# A nanobody against a deazaflavin-dependent oxidoreductase

The target is a nitroreductase family deazaflavin-dependent oxidoreductase from a Chloroflexota bacterium.

Target sequence: MALPTAAYRLIGRLSTSRFDRRLHPLLYRLTGGRGIVGRVLGCEMVLLTTTGRASGKSRSVTLFAFPVDGGSVPGSWAVIGSRGGSKIIPGWYRNLVASPRATVQHRDRSFAARAREVSGEEYEGIFERAAHAYPGYRLYRAESPVHVPIVVLEPVGQSSVP

Starting nanobody, numbered sequentially along the chain: QVQLQESGGGLVQAGGSLRLSCAASRSISIFAFLNWYRQPPGMQRELVATIFGDGGTYYADSVKGRFTISRDRARNTVYLQMNSLKPEDTGVYYCNAERYDGSRGKTYDYWGQGTQVTVSS

The two are predicted to dock like this:
Amino acid sequence: MALPTAAYRLIGRLSTSRFDRRLHPLLYRLTGGRGIVGRVLGCEMVLLTTTGRASGKSRSVTLFAFPVDGGSVPGSWAVIGSRGGSKIIPGWYRNLVASPRATVQHRDRSFAARAREVSGEEYEGIFERAAHAYPGYRLYRAESPVHVPIVVLEPVGQSSVP
Amino acid sequence: QVQLQESGGGLVQAGGSLRLSCAASRSISIFAFLNWYRQPPGMQRELVATIFGDGGTYYADSVKGRFTISRDRARNTVYLQMNSLKPEDTGVYYCNAERYDGSRGKTYDYWGQGTQVTVSS
């Protein structure tokens, strides 16, 4: 169900909080992406781990993620760098531009991935499906002073062998 | 344990070419990422190129168009072909392999000992 505009604004602000950025990835990792942290507002979430451009250290963030149908590697997820409508380009996006290597956890499964930024018709198709699932994205993009990037996280094969 | 051994470094004049090799002690198919890094004199190590498990490639802007990463799965070897070499390409080149263990949520990475590349003007 769609929420009032003010609710999407509040959710956007809360999603950038220090507690959410610090605690949510830890809880997601520890619970195997289950329970209350594995799915928020009817949207799937992933734990995205990237390499910090300046530090060289791993950085993890939890993001809404949307399955990508057709035209991409099976098992791919799209993530959107809206930061709840903020003016700040996400750190995970900057990291992926510098080094398109990532690891992705979705619920109890994990894989190594290549990041691929999308544009054109592919961008609009993914954006419309994401905004259908979470209408707040329409608000965030309309209010963003910068382009809102969409990145597809494609499994690269040869992920972990149990 | 995985062991990586680089070879093919040396002294070369500017504009010349060199091909680095990295032999792995295990199948390179187990790695999600196979990387070449370099460490210029007095500087921090930097990513040069990556080949992904699916065969896709990535290059740092400073080497794009001049360097080519490739692999030979039958020989468990990763290559870096370096053309149009410049003095600023001088440094120790390292092979690095990353395996992701999803059952443990851990990335394991393995490093070679490095091979020196010196490009004279």

Every structure and binding effect we will discuss is predicted by computation, and none has been measured.

## CDR2 and the target's R114

We begin with F to L at position 52 and G to N at position 56, and the design ranks far worse than its parent, the starting nanobody. In CDR2, F52 rests against the target's R114 and V156, while G56 only grazes R114. The new design has no reliable pose. Losing the flat ring or crowding the glycine site could each be responsible.

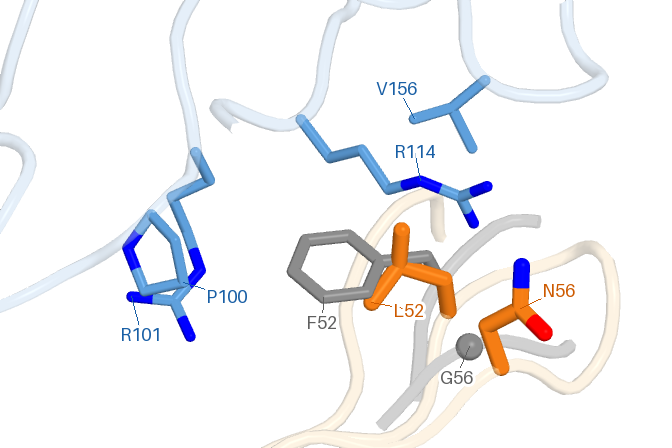
F to L at 52 and G to N at 56 near P100, R101, R114 and V156, with old side chains gray, new ones orange and target residues blue. These views use one predicted model apiece and draw its polar contacts as dashes; the discussion ignores those that don't recur across predictions.

Next come T to Y at position 50 and D to E at position 54. Again the result ranks far worse. The parent's T50 touches the target's R101, and its D54 forms a salt bridge with R114. Glutamate keeps the charge but reaches farther, and tyrosine is much bulkier than threonine. Either might spoil the fit, but no convincing complex emerges to tell us.

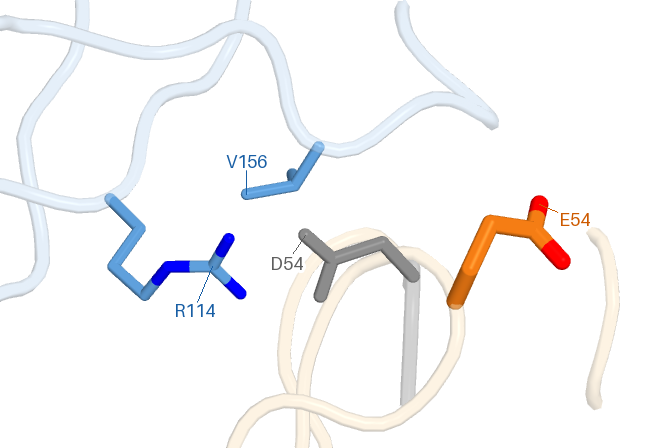
D to E at 54, laid onto the parent's pose, beside the target's R114 and V156.

With F to Y at position 52 and S to R at position 103, the design ranks better and becomes the parent. Y52 keeps the ring against the target's R114 and V156, adds contact with R101, and hydrogen-bonds to the backbone of P100. In CDR3, S103 has no steady partner, and its replacement only brushes the target's V161. The tyrosine therefore looks the likelier contributor, though it is not tested alone.

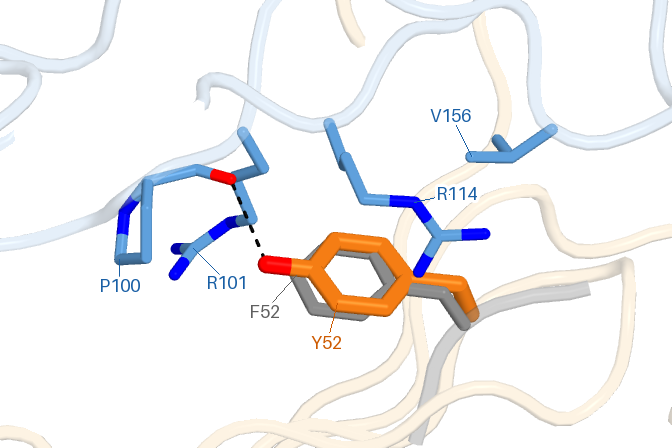
F to Y at 52 with the target's P100, R101, R114 and V156.

## CDR3 and the strands around the target's T103

Now take Y to F at both position 58 and position 100. This ranks better, and we keep both changes. Residue 58 still leans on the target's P100. The binder's F100 covers T103, S110, F111 and A112, as the tyrosine does, and gains a backbone hydrogen bond to S159. Both hydroxyls appear dispensable, though we cannot say which removal helps.

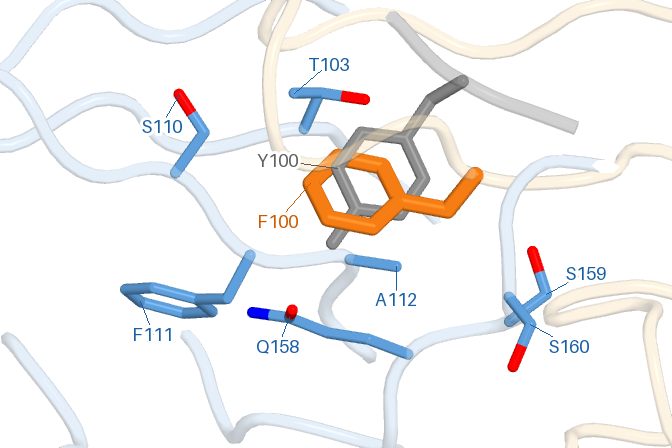
Y to F at 100 among the target's T103, S110, F111, A112 and S159.

Changing F to H at position 58 and G to S at position 105 gives a design that ranks better still, so it takes over as parent. Histidine preserves the ring contact with the target's P100. Where G105 only skims the surface, S105 makes a backbone hydrogen bond to the target's T103. Elsewhere, the binder's D54 and G102 gain backbone hydrogen bonds to V156 and S110, and its A32 meets Q158. The benefit may come from several loops settling together.

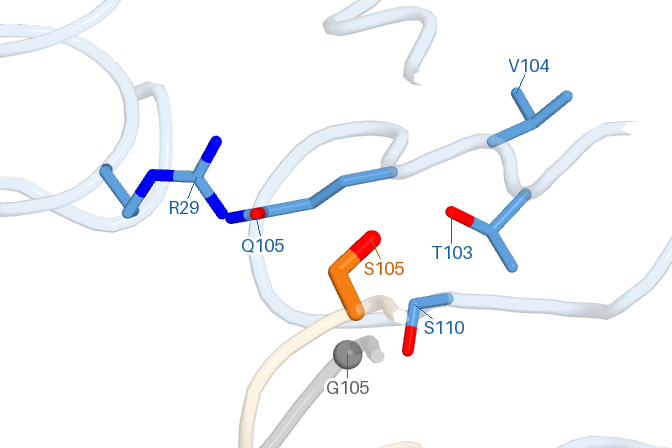
G to S at 105 near the target's T103, Q105 and S110.

## The loops facing the target's R101 and V156

T to D at position 50, paired with D to S at position 54, ranks far worse. The parent's T50 is now scarcely touching the target's R101, but D54 holds both R114 and V156. The new design cannot be placed with confidence. Serine gives up the charge for the salt bridge, and an aspartate at 50 apparently does not compensate.

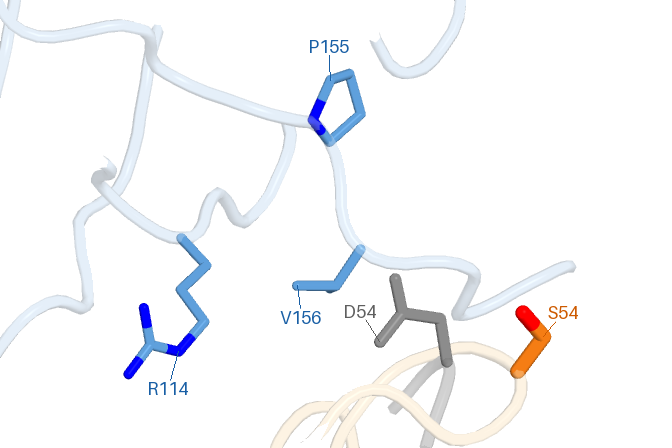
D to S at 54 beside the target's R114, P155 and V156.

In CDR1, F to I at position 33 and N to W at position 35 also yield a design that ranks far worse. The parent's F33 lies across the target's R101, A112 and A113, with N35 at the fringe of R101. The nanobody now docks differently, with I33 against the target's R53 and W35 against R94. Removing one ring and inserting a larger one nearby plausibly disrupts the original face.

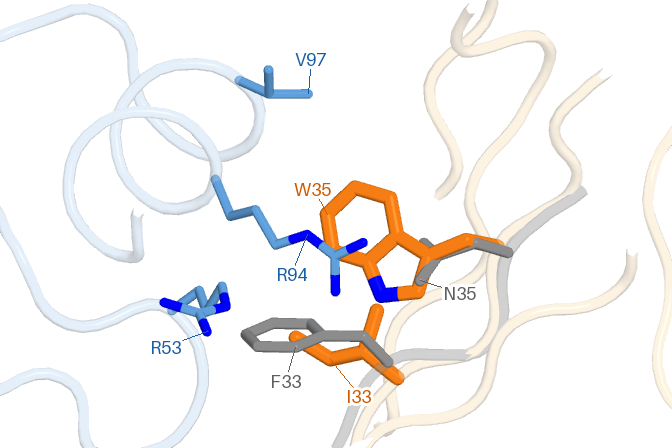
F to I at 33 and N to W at 35, with the old binder laid onto the new pose near the target's R53, R94 and V97.

Then we have G to A at position 53 and F to L at position 100. The design ranks better, and both changes go forward. G53 hardly reaches the target's V156, whereas alanine's methyl group nestles against V156 and Q158. L100 retains the target's T103, F111 and S159 but lets go of S110, A112 and Q158. Meanwhile the binder's S29 hydrogen-bonds to Q158, and its S105 to T49 and Q105. A smaller residue at 100 may let the surrounding loops fit more closely.

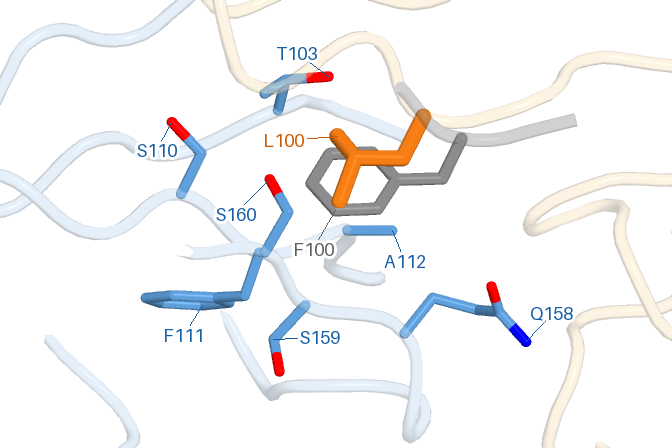
F to L at 100 among the target's T103, S110, F111, A112, Q158 and S159.

The combination of N to I at position 35 and Y to H at position 52 ranks far worse. No dependable pose is found. The parent's N35 has little contact with the target, whereas Y52 spans P100, R101, R114 and V156. Histidine may be too short to do that job, although isoleucine could also disturb the nanobody's own surface.

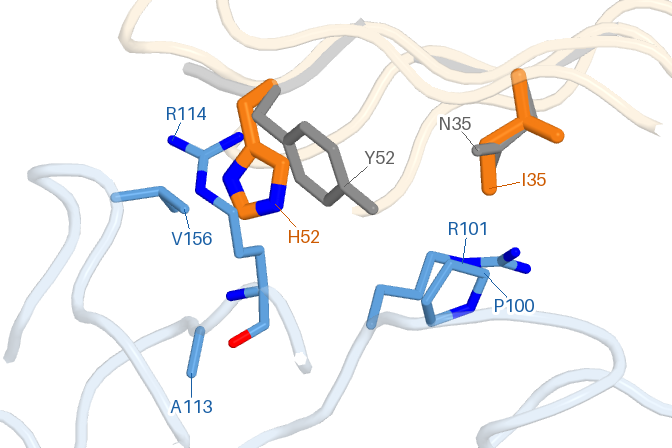
Y to H at 52 and N to I at 35, laid onto the parent's pose, near the target's P100, R101, R114 and V156.

Y to N at position 52 with D to R at position 54 likewise ranks far worse. Asparagine removes the ring lying against the target's arginines, and R54 puts a positive charge where aspartate pairs with the target's R114. Repulsion is a reasonable guess, but the geometry is too uncertain to show it.

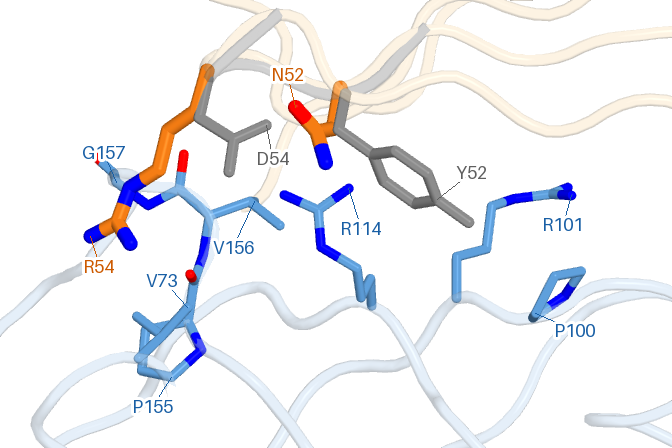
D to R at 54 and Y to N at 52, laid onto the parent's pose, near the target's R101, R114 and V156.

What about D to G at position 54 and H to Y at position 58? The design ranks far worse and has no trustworthy pose. Tyrosine at 58 sits against the target's P100 in earlier parents, just as histidine does, so suspicion falls on the glycine. It cannot form the salt bridge to R114, and it may loosen the backbone that bonds to V156.

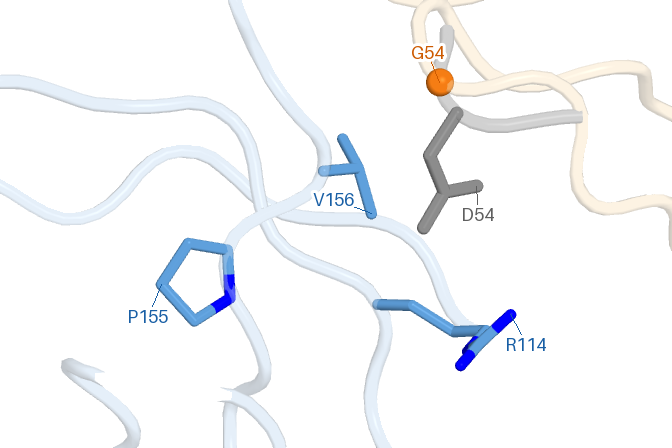
D to G at 54 beside the target's R114, P155 and V156.

A to P at position 32 and R to I at position 103 leave the design ranking far worse too. In the parent, A32 contacts the target's Q158, and R103 only glances off the target's R29. Proline could distort CDR1, and isoleucine replaces a charge with a hydrophobic group. With the placement unresolved, the contacts do not settle the cause.

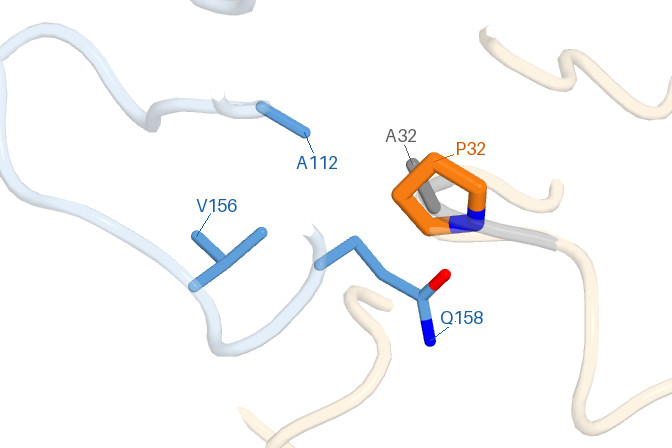
A to P at 32, laid onto the parent's pose, near the target's A112, V156 and Q158.

## Where CDR2 and CDR3 meet the target

Restoring two starting residues, Y to F at position 52 and L to Y at position 100, ranks far worse than the parent. F52 keeps its packing partners but loses the hydrogen bond to the target's P100. The binder's Y100 spreads over S110 and A112, hydrogen-bonding to S110 and Q158. Yet CDR1's S29 and A32 both release the target's Q158. New contacts at one position need not improve the whole interface.

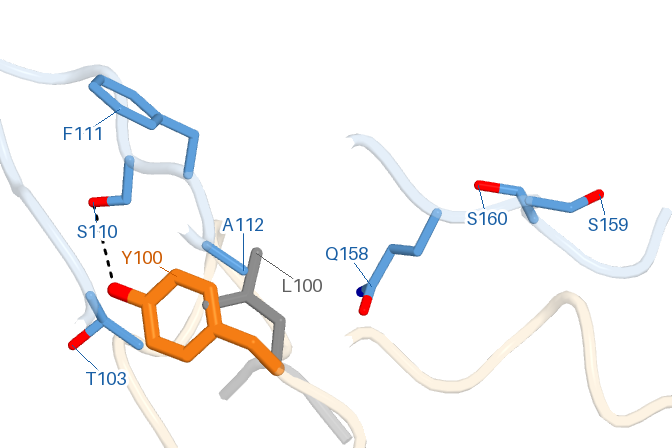
L to Y at 100 among the target's T103, S110, F111, A112 and Q158.

When we change Y to T at position 52 and S to T at position 105, the design ranks far worse, with no credible docking. T52 lacks the ring and reach of tyrosine. T105 keeps a hydroxyl but adds a branch where serine fits against the target's Q105 and T49. We cannot separate the two effects.

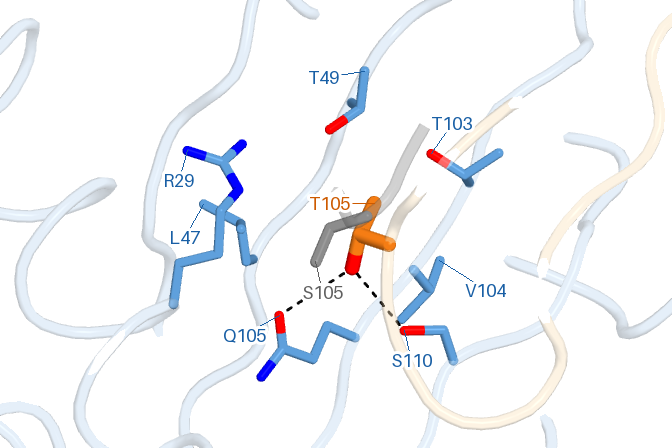
S to T at 105 near the target's T49, T103 and Q105.

R to I at position 104 with S to A at position 105 ranks worse, though less dramatically. The binder's backbone hydrogen bonds to the target's R29 and T49 survive, and I104 even adds packing against R29. A105 still touches the target's Q105 but cannot hydrogen-bond to it through its side chain. That missing hydroxyl is a plausible cost, as is the loss of arginine's charge.

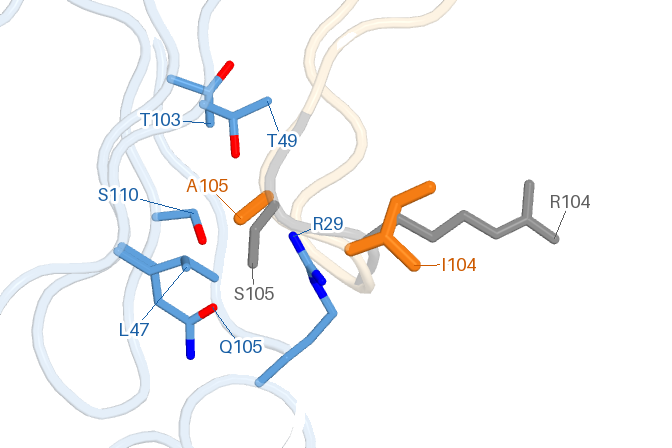
S to A at 105 and R to I at 104 with the target's R29, T49 and Q105.

Another CDR3 pair, E to D at position 98 and G to S at position 102, also ranks worse. D98 keeps the salt bridge to the target's R101 but loses glutamate's packing against it. S102 presses on the target's S110, which glycine barely reaches. Although the binder's N35 gains a hydrogen bond to R101, its S29 and A53 lose Q158 and its L100 loses S159. The interface seems to shift away from that target loop.

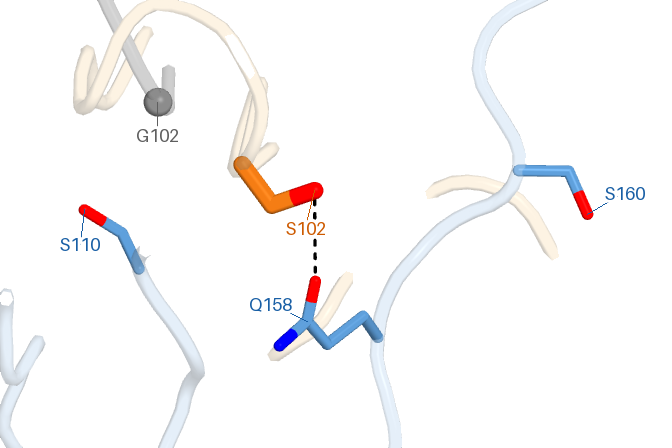
G to S at 102 near the target's S110, Q158 and S160.

With Y to M at position 52 and L to F at position 100, we get a design that ranks far worse. Methionine still reaches the target's P100, R114 and V156, but loses R101 and the hydrogen bond to P100. The binder's F100 regains S110 and A112 while giving up S159. Backbone hydrogen bonds to the target's Q158, V156 and R29 disappear as well, suggesting a poorer fit across all three loops.

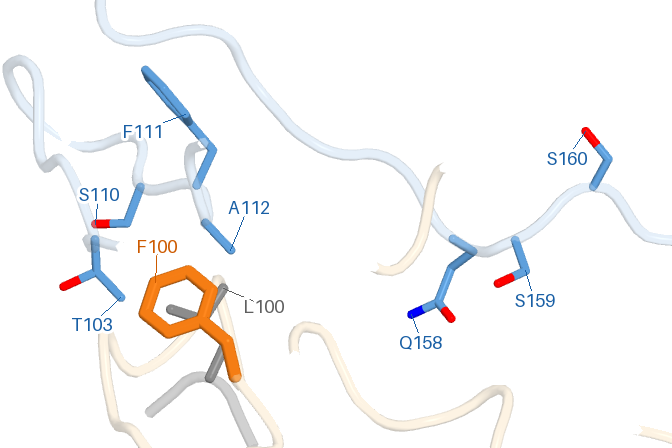
L to F at 100 among the target's T103, S110, F111, A112 and S159.

## The whole interface

The best design is the one that introduces A53 and L100, and it also carries Y52, H58, R103 and S105. It ranks far better than the starting nanobody, and its interface is predicted with confidence.

Final sequence: QVQLQESGGGLVQAGGSLRLSCAASRSISIFAFLNWYRQPPGMQRELVATIYADGGTHYADSVKGRFTISRDRARNTVYLQMNSLKPEDTGVYYCNAERLDGRRSKTYDYWGQGTQVTVSS

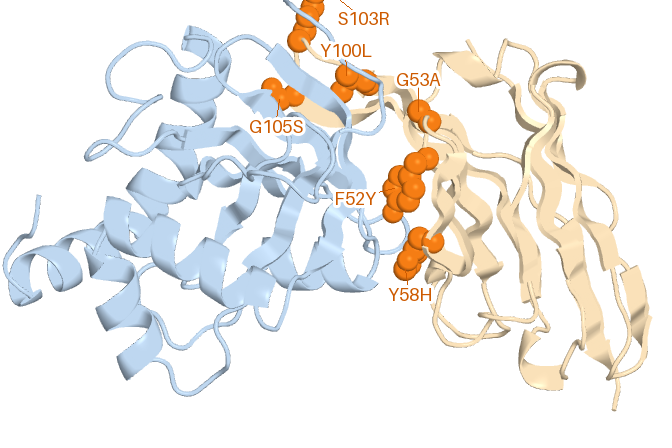
The final complex, with the target pale blue, the binder pale orange and side chains that differ from the start as orange spheres.

So what does this target want? Since the changes come in pairs, individual preferences remain inferences. In CDR2, the predictions favor tyrosine at 52, lying against the target's R101 and R114 and bonding to the backbone of P100. They favor a small alanine at 53, aspartate at 54 to pair with R114, and a ring such as histidine at 58. Around the target's R101, the favored design keeps the binder's F33 and E98, with a framework hydrogen bond from Y37.

In CDR3, the predictions favor a compact hydrophobic leucine at 100, against the target's T103, F111 and S159, and serine at 105 to bond with Q105. They also favor keeping CDR1 in touch with the target's Q158.

The changes to avoid, on these predictions, are replacing Y52 or D54, returning a ring to position 100 once leucine is there, and crowding positions 35 or 50. Be wary, too, of any local gain that costs backbone hydrogen bonds elsewhere.